# Reading the interface of a minibinder against a PIN-family toxin

The starting design is a three-helix minibinder of 75 residues, and its target is a putative PIN-family toxin from Candidatus Amesbacteria.

Target: MARVAIDSNVFVSALLFGGKPSACLKLVYEQEIIGITSDPVISETLDVLAKKFKFAIGQLEETRKLIEKNFIKVYPSITLNVSRDPDDNRILETALAGKCEFIITGDTDLLTLKKFKSILILTPSDFLKPLTDTA

Starting binder: NEFAERFMDRLDERAKNVKELSDEELKEAYEVLSNYYDYVKGLDVDDDEELYEKRIKRIEKNMKRVEKEMRRRGQ

Folding the sequences together gives this model.
């Protein structure tokens, strides 16, 4: 099974929009792929929901429980400074620690990188295209 | 998506009841709608175009309601 790190912006779009982002999370919920996350990625997700979208404490707790129930949490031991955006480095560190094959993100800066070591960086839409051939 | 629909229903309810909001709540409602509009506008929506268009129209409708009330209050 593919090991995948989901960026905070994809968690937010899956929860607030749906569509392809939601389809990626569904693969994790249905155990078709292995979802990898970390405390910094969860924290960033909750911070966006709280600050930009004014989620109440109960809604934030519901979100945290959903992610932690369905994702394997890793604890990166390496600190990267590949990107000037600290949050971009947090998802890269998470993917490395989780031995991920993919990072799924909507962040154009990460997408411009295309690849980090052996880890492919894809949009939700691009990630879902290869999976139609794996039956 | 049930999570997304609950979020949108809450935004709809606030926008329908704008006159009952405090000045601070009205400002917050507009802030949330504006942030959500920008977030959806920035999404990669290749195969999600119909959902995207429906979502943008729903947000815009709510923003217009809130903007109208803000203008009435002189904000």
């Amino acid at each position: 099974m593919a090991r995948v790190a989901i960026d905070s912006n994809v968690f937010v779009s899956a929860l607030l929009f749906g569509g392809k982002p939601s389809a990626c999370l569904k693969l994790v919920y249905e155990q078709e792929i292995i979802g990898i996350t970390s405390d910094p990625v969860i924290s960033e997700t909750l911070d966006v929901l709280a600050k930009k979208f004014k989620f109440a404490i109960g809604q934030l707790e519901e979100t945290r429980k959903l992610i932690e129930k369905n994702f394997i949490k890793v604890y990166p031991s390496i600190t990267l400074n590949v990107s000037r955006d600290p949050d971009d480095n947090r998802i890269l560190e998470t993917a490395l620690a989780g031995k991920c094959e993919f990072i799924i993100t909507g962040d154009t800066d990460l997408l411009t990188l295309k690849k980090f070591k052996s880890i492919l960086i894809l949009t939700p839409s691009d990630f879902l295209k290869p999976l139609t051939d794996t039956a | 998506n049930e999570f997304a629909e609950r979020f949108m229903d809450r935004l709809d309810e606030r926008a329908k009841n704008v006159k009952e909001l405090s000045d601070e709540e009205l400002k917050e409602a507009y802030e949330v709608l504006s942030n959500y509009y920008d977030y959806v506008k920035g999404l990669d929506v290749d195969d999600d175009e119909e959902l995207y268009e429906k979502r943008i129209k729903r947000i815009e409708k709510n923003m217009k309601r809130v903007e109208k009330e803000m203008r009435r209050r002189g904000q």

All structures and outcomes here come from computation and remain untested by experiment.

The binder's first two helices cover the target's Leu15, Leu16 and Phe53, while the following loop and third helix gather around the target's Phe17. Each mutant is built on, and compared with, the best design so far: the incumbent.

## V40I

The V40I mutant shows essentially unchanged predicted binding. Like valine, isoleucine lies against the target's Phe17 from helix 2. The binder's Val45 also reaches that ring, while its Arg55 loses a hydrogen bond to the target's Leu16 backbone. The starting design stays.

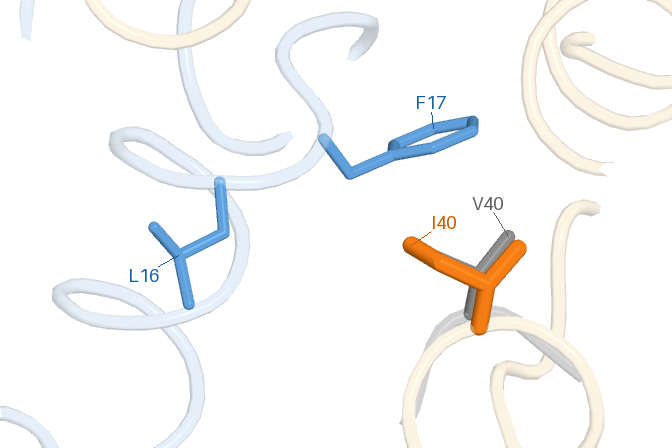
V40I beside Leu16 and Phe17, with the old side chain gray, the new one orange and target residues blue. In every panel, a dashed line is a polar contact in that particular model; a bond that most other predictions lack is treated as absent in the text.

## R14L

This mutant is predicted to bind about as tightly as the incumbent. Neither arginine nor leucine at this helix 1 position engages the target steadily, which probably explains why losing the charge matters little.

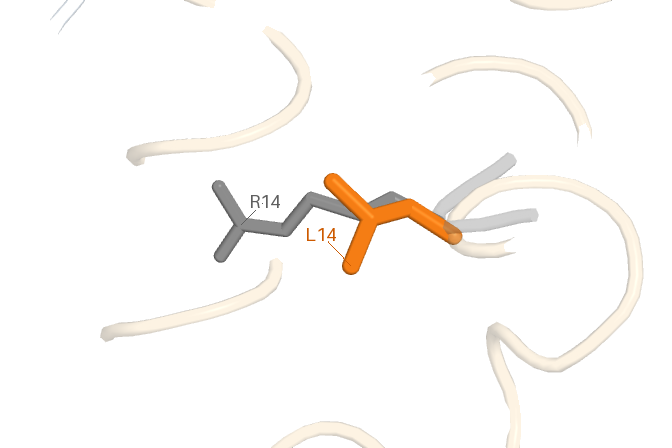
R14L, with no target residue near enough to draw.

## D9K

The binding outlook for D9K is likely neutral. The charge reverses on helix 1, but neither side chain has a lasting target partner. The binder's Asn35 stops resting against the target's Lys52, at no evident cost.

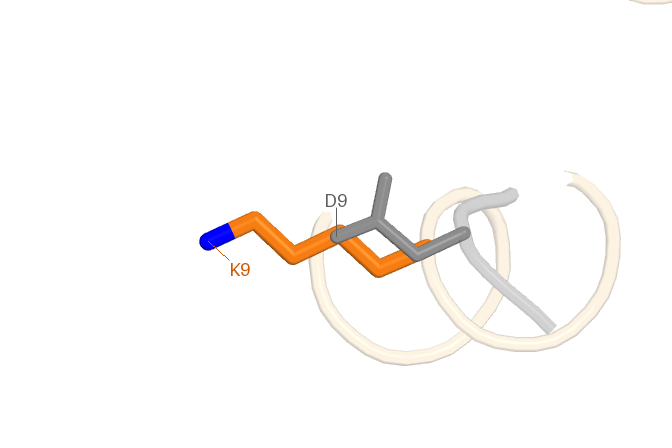
D9K, with no target residue within drawing range.

## Y36E

With Y36E, the binder is expected to bind less avidly than the incumbent. Tyr36, on helix 2, covers the target's Leu16 and Phe53 and hydrogen-bonds to the Leu16 backbone; glutamate only grazes them. A carboxylate is presumably a poor cover for this greasy patch, and new contacts elsewhere do not compensate.

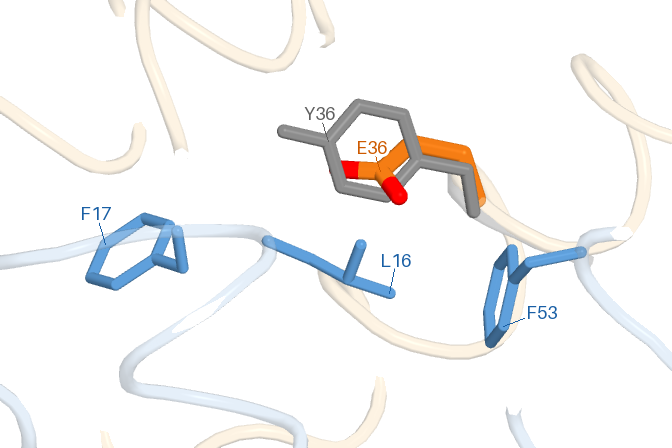
Y36E near the target's Leu16, Phe17 and Phe53.

## N1Y

The N1Y mutant shows reduced predicted binding. The terminal asparagine hydrogen-bonds to the target's Ser22 and Ala14 backbone, whereas tyrosine merely brushes Ser22. A compact amide may fit this polar spot better than a ring. The starting design remains the incumbent.

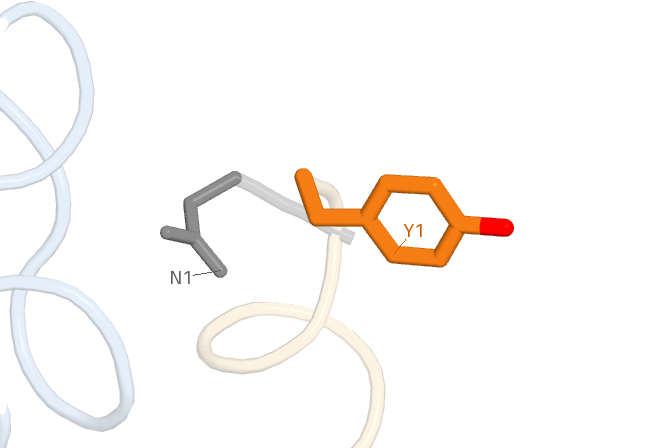
N1Y, with the old binder laid onto the new pose and no target residue close enough to draw.

## F3P/V40I

This mutant is predicted to bind more tightly and becomes the incumbent. Proline keeps phenylalanine's contact with the target's Leu15 but drops the one with Glu62, and Ile40 still meets the target's Phe17. The binder's Asp47 gains a backbone hydrogen bond to the target's Lys20, while its Asn1 and Arg55 lose bonds to the target backbone.

Because V40I alone is neutral, the gain probably comes from F3P or from the pairing. Proline often suits a helix's first turn and may steady helix 1.

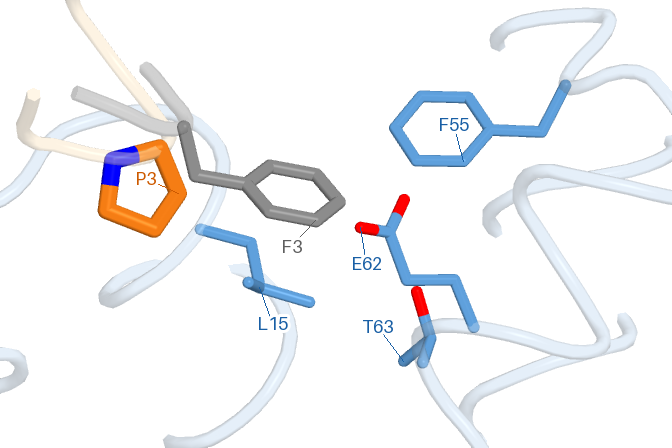
F3P with the target's Leu15, Phe55, Glu62 and Thr63.

## F7Y

The outlook for F7Y is likely neutral. Tyrosine preserves the contacts of helix 1 with the target's Leu16, Phe53 and Phe55, and adds a hydrogen bond to the Phe53 backbone. That bond may only repay the cost of taking the hydroxyl out of water.

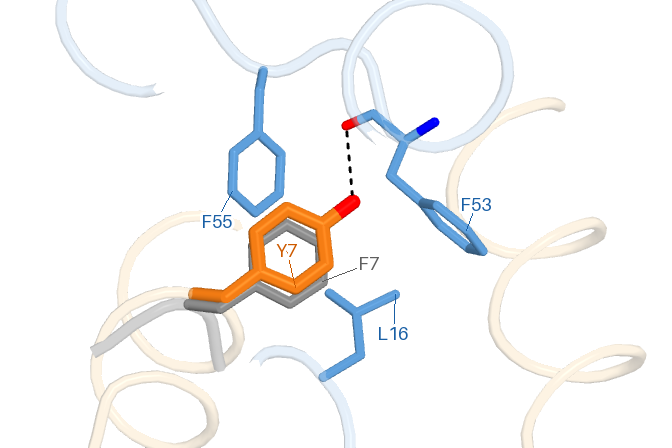
F7Y among the target's Leu16, Phe53 and Phe55.

## R10L/V32I

The R10L/V32I binder should, by prediction, bind as avidly as the incumbent. On helix 1, Arg10 skims the target's Phe55 and Gln59, and leucine skims only Gln59. On helix 2, isoleucine retains valine's contact with the target's Lys54 but not Phe53. Neither change is kept.

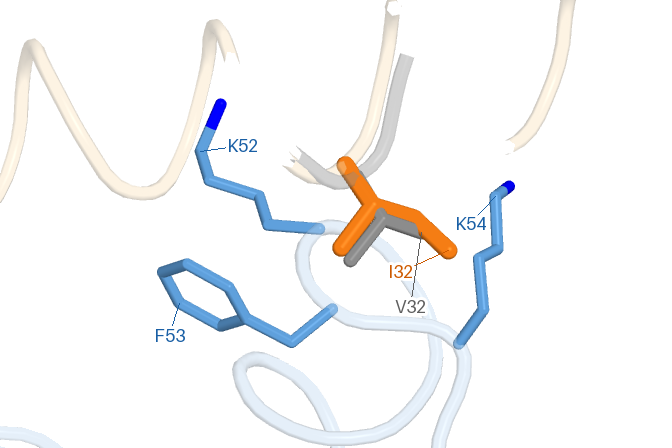
V32I next to the target's Lys52, Phe53 and Lys54.

## A4R

The A4R mutant shows greatly reduced predicted binding. Ala4 sits against the target's Leu16 and Phe17 and forms a backbone-to-backbone hydrogen bond with Leu15. Arginine loses that bond, bonds to the target's Ala14 backbone instead, and spreads from Leu15 to Gly18. Although it touches more, its bulk probably disturbs the close approach of helix 1.

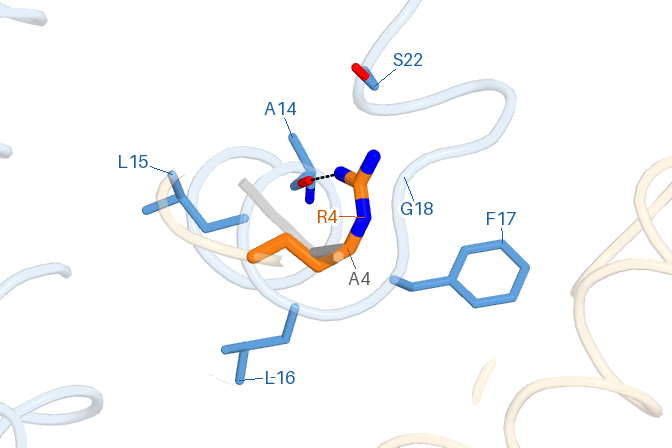
A4R with the target's Ala14 through Gly18 and Ser22.

## F7W/D48K

This mutant is predicted to bind less tightly than the incumbent. Tryptophan meets the same target residues as Phe7, though the binder's Pro3 leaves the target's Leu15. In the loop, Asp48 contacts the target's Phe17, Gly19 and Lys20, holding Lys20 by a salt bridge and a hydrogen bond to its backbone; lysine hardly reaches them. Placing like charges together is a plausible cause, but the larger ring may contribute.

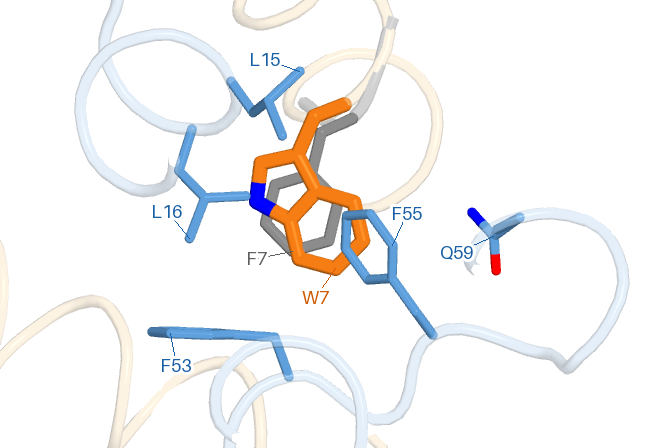
F7W amid the target's Leu15, Leu16, Phe53, Phe55 and Gln59.

## D47Y/Y52V

The outlook for D47Y/Y52V is likely negative. The loop residue Asp47 hydrogen-bonds to the target's Lys20 and Ser125, and tyrosine trades these bonds for contact with Phe17 and Pro21. On helix 3, Val52 still touches the target's Phe17, but the binder's Asp48 no longer does. Lost polar anchoring, a smaller side chain at 52, or both could be responsible.

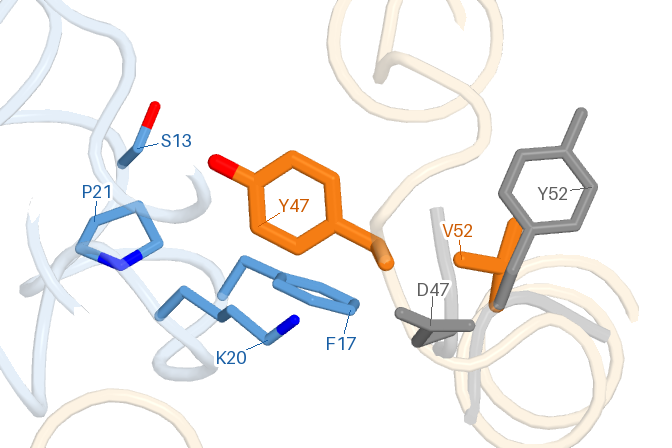
D47Y/Y52V near the target's Ser13, Phe17, Lys20 and Pro21, with the old binder laid onto the new pose.

## A4W

With A4W, the binder is expected to bind less avidly. Tryptophan keeps alanine's contacts, including the backbone bond to the target's Leu15, and extends to Gly18. However, the binder's Asp47 loses its hydrogen bonds and Asp48 its salt bridge. Accommodating the ring seems to unsettle the loop's grip.

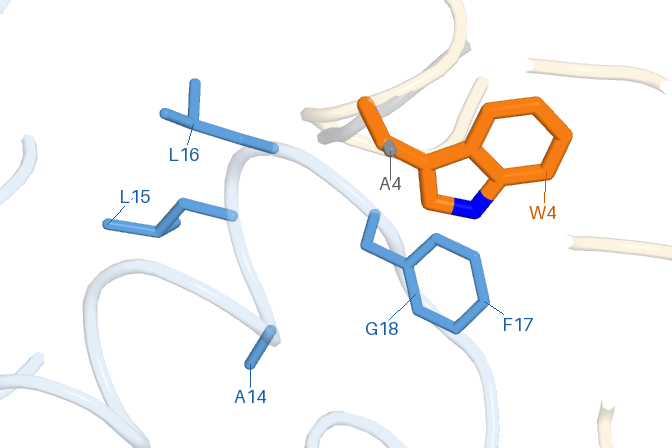
A4W along the target's Ala14 through Gly18.

## M8H

The M8H mutant shows improved predicted binding. Methionine on helix 1 has no stable target contact, whereas histidine hydrogen-bonds to the target's Leu16 backbone. Its ring nitrogen plausibly satisfies a backbone carbonyl, which methionine's side chain cannot. Although the binder's Phe7 loses touch with the target's Phe53, M8H joins F3P/V40I in the incumbent.

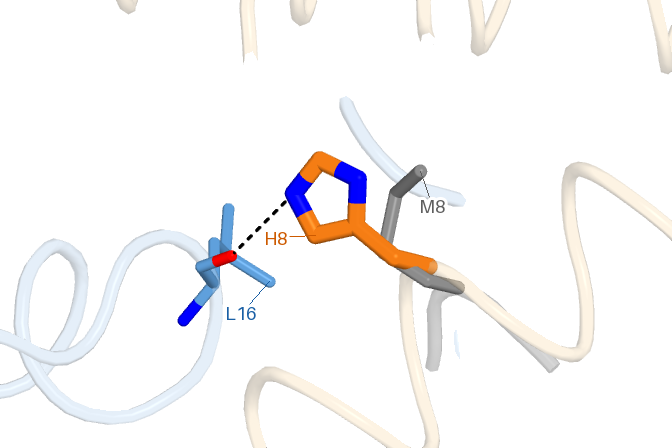
M8H beside the target's Leu16.

## E31N

This mutant is predicted to bind about as tightly as the incumbent. Glu31, on helix 2, forms a salt bridge with the target's Lys54, and asparagine makes no lasting contact. Surface charge pairs compete with water, which may explain why this one is dispensable.

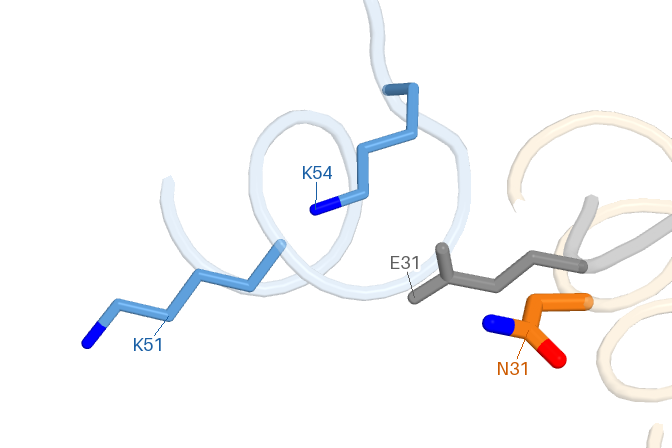
E31N near the target's Lys51 and Lys54.

## E28F/R55K

The outlook for E28F/R55K is likely strongly negative. In the incumbent, Glu28 on helix 2 lies against the target's Lys54, while Arg55 on helix 3 contacts the target's Phe17 and hydrogen-bonds to its backbone. The mutant cannot be placed reliably on the target, so there are no new contacts to explain the loss or divide the blame.

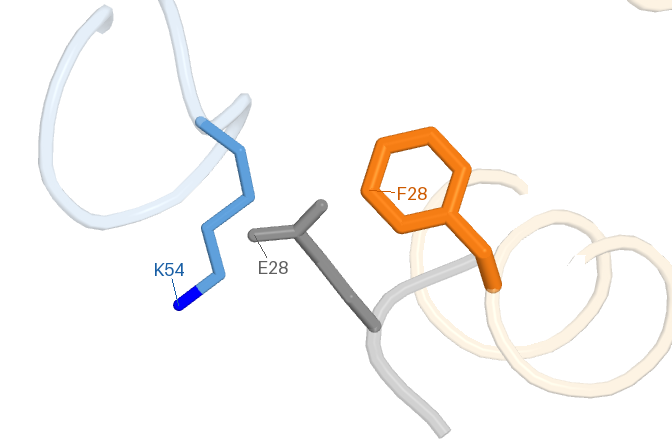
E28F with the target's Lys54.

## Y39F/V45L

The Y39F/V45L binder is expected to bind as avidly as the incumbent. On helix 2, phenylalanine keeps tyrosine's contacts with the target's Val12, Ser13 and Phe53 but loses the hydrogen bonds to Asn9 and Ser13. In the loop, leucine gives up valine's faint contact with the target's Phe17. The ring at 39 appears to matter more than its hydroxyl.

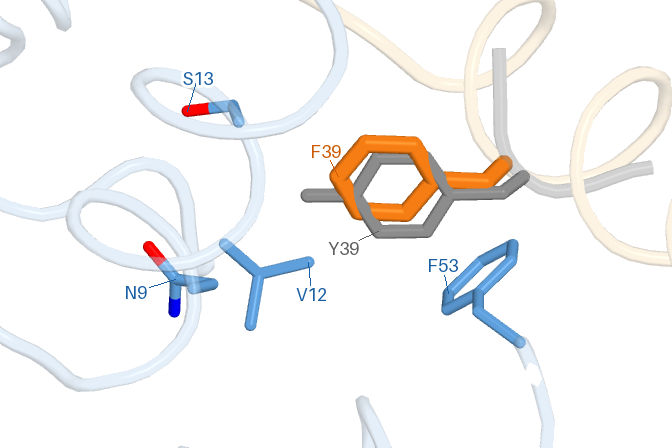
Y39F among the target's Asn9, Val12, Ser13 and Phe53.

## A4F

The A4F mutant shows sharply reduced predicted binding. Phenylalanine touches only the target's Leu15, losing both the backbone bond and the contacts with Leu16 and Phe17. As with arginine and tryptophan, the likely problem is too little room.

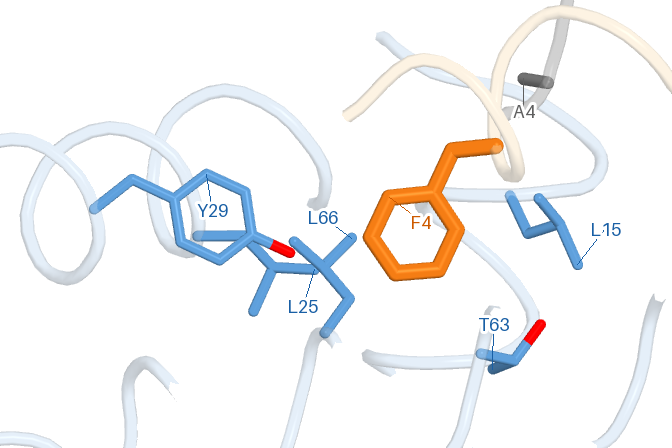
A4F near the target's Leu15, Leu25, Tyr29, Thr63 and Leu66, with the old binder laid onto the new pose.

## V32E/N35F

This mutant is predicted to bind far less tightly than the incumbent. On helix 2, glutamate abandons valine's contacts with the target's Phe53 and Lys54. Phenylalanine still meets the target's Lys52 but lacks asparagine's hydrogen bond to its backbone. The binder's Glu28 and Glu31 also release the target's Lys54, and Ala4 loses its backbone bond. Either change might trigger this wider loosening.

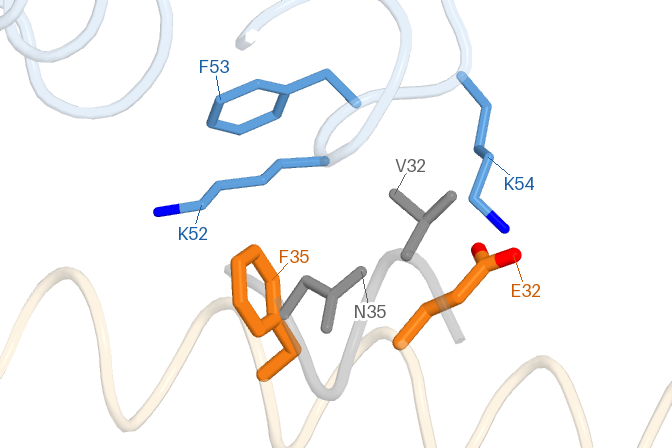
V32E/N35F facing the target's Lys52, Phe53 and Lys54.

## Y39W

The outlook for Y39W is likely positive. Tryptophan gives up tyrosine's bonds to the target's Asn9 and Ser13 backbone, but still hydrogen-bonds to Ser13 and contacts Val12 and Phe53. It also lies against Asn9 and reaches the target's Val48. The broader ring probably fills this largely nonpolar site more completely, and the change is kept.

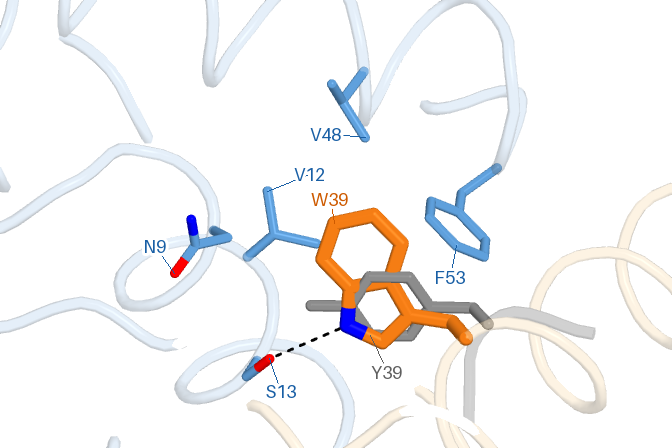
Y39W with the target's Asn9, Val12, Ser13, Val48 and Phe53.

## The resulting design

The best design carries F3P/M8H/Y39W/V40I. It has a confidently modelled interface and is predicted to bind far better than the start.

Final binder: NEPAERFHDRLDERAKNVKELSDEELKEAYEVLSNYYDWIKGLDVDDDEELYEKRIKRIEKNMKRVEKEMRRRGQ

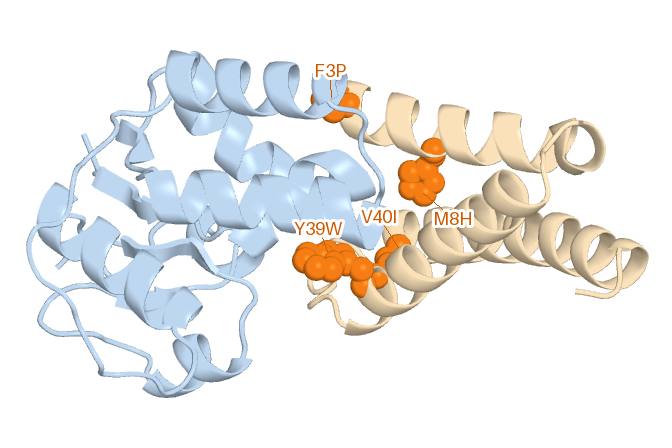
The final complex, with the target pale blue, the binder pale orange and side chains that differ from the start as orange spheres.

## What this target wants

The predictions favor nonpolar cover for the target's Leu16, Phe17 and Phe53. On the binder, that means aromatics at 7 and 36, tryptophan at 39, and valine or isoleucine at 32 and 40. Helix 1 does best with proline at 3 (tested alongside Ile40), a small alanine at 4, and histidine at 8 to bond with the target backbone.

Around this core, the predictions support keeping the binder's Asn35 by the target's Lys52, Asp47 and Asp48 by Lys20, Tyr52 and Arg55 by Phe17, and Glu28 by Lys54, although that evidence comes only from paired changes. Binder positions 9, 14 and 31 appear tolerant.

The predictions disfavor bulk at 4, glutamate at 36 and tyrosine at 1, and less certainly a charge at 32 or lysine at 48. A side chain that touches more of the target seems to help only where there is room for it.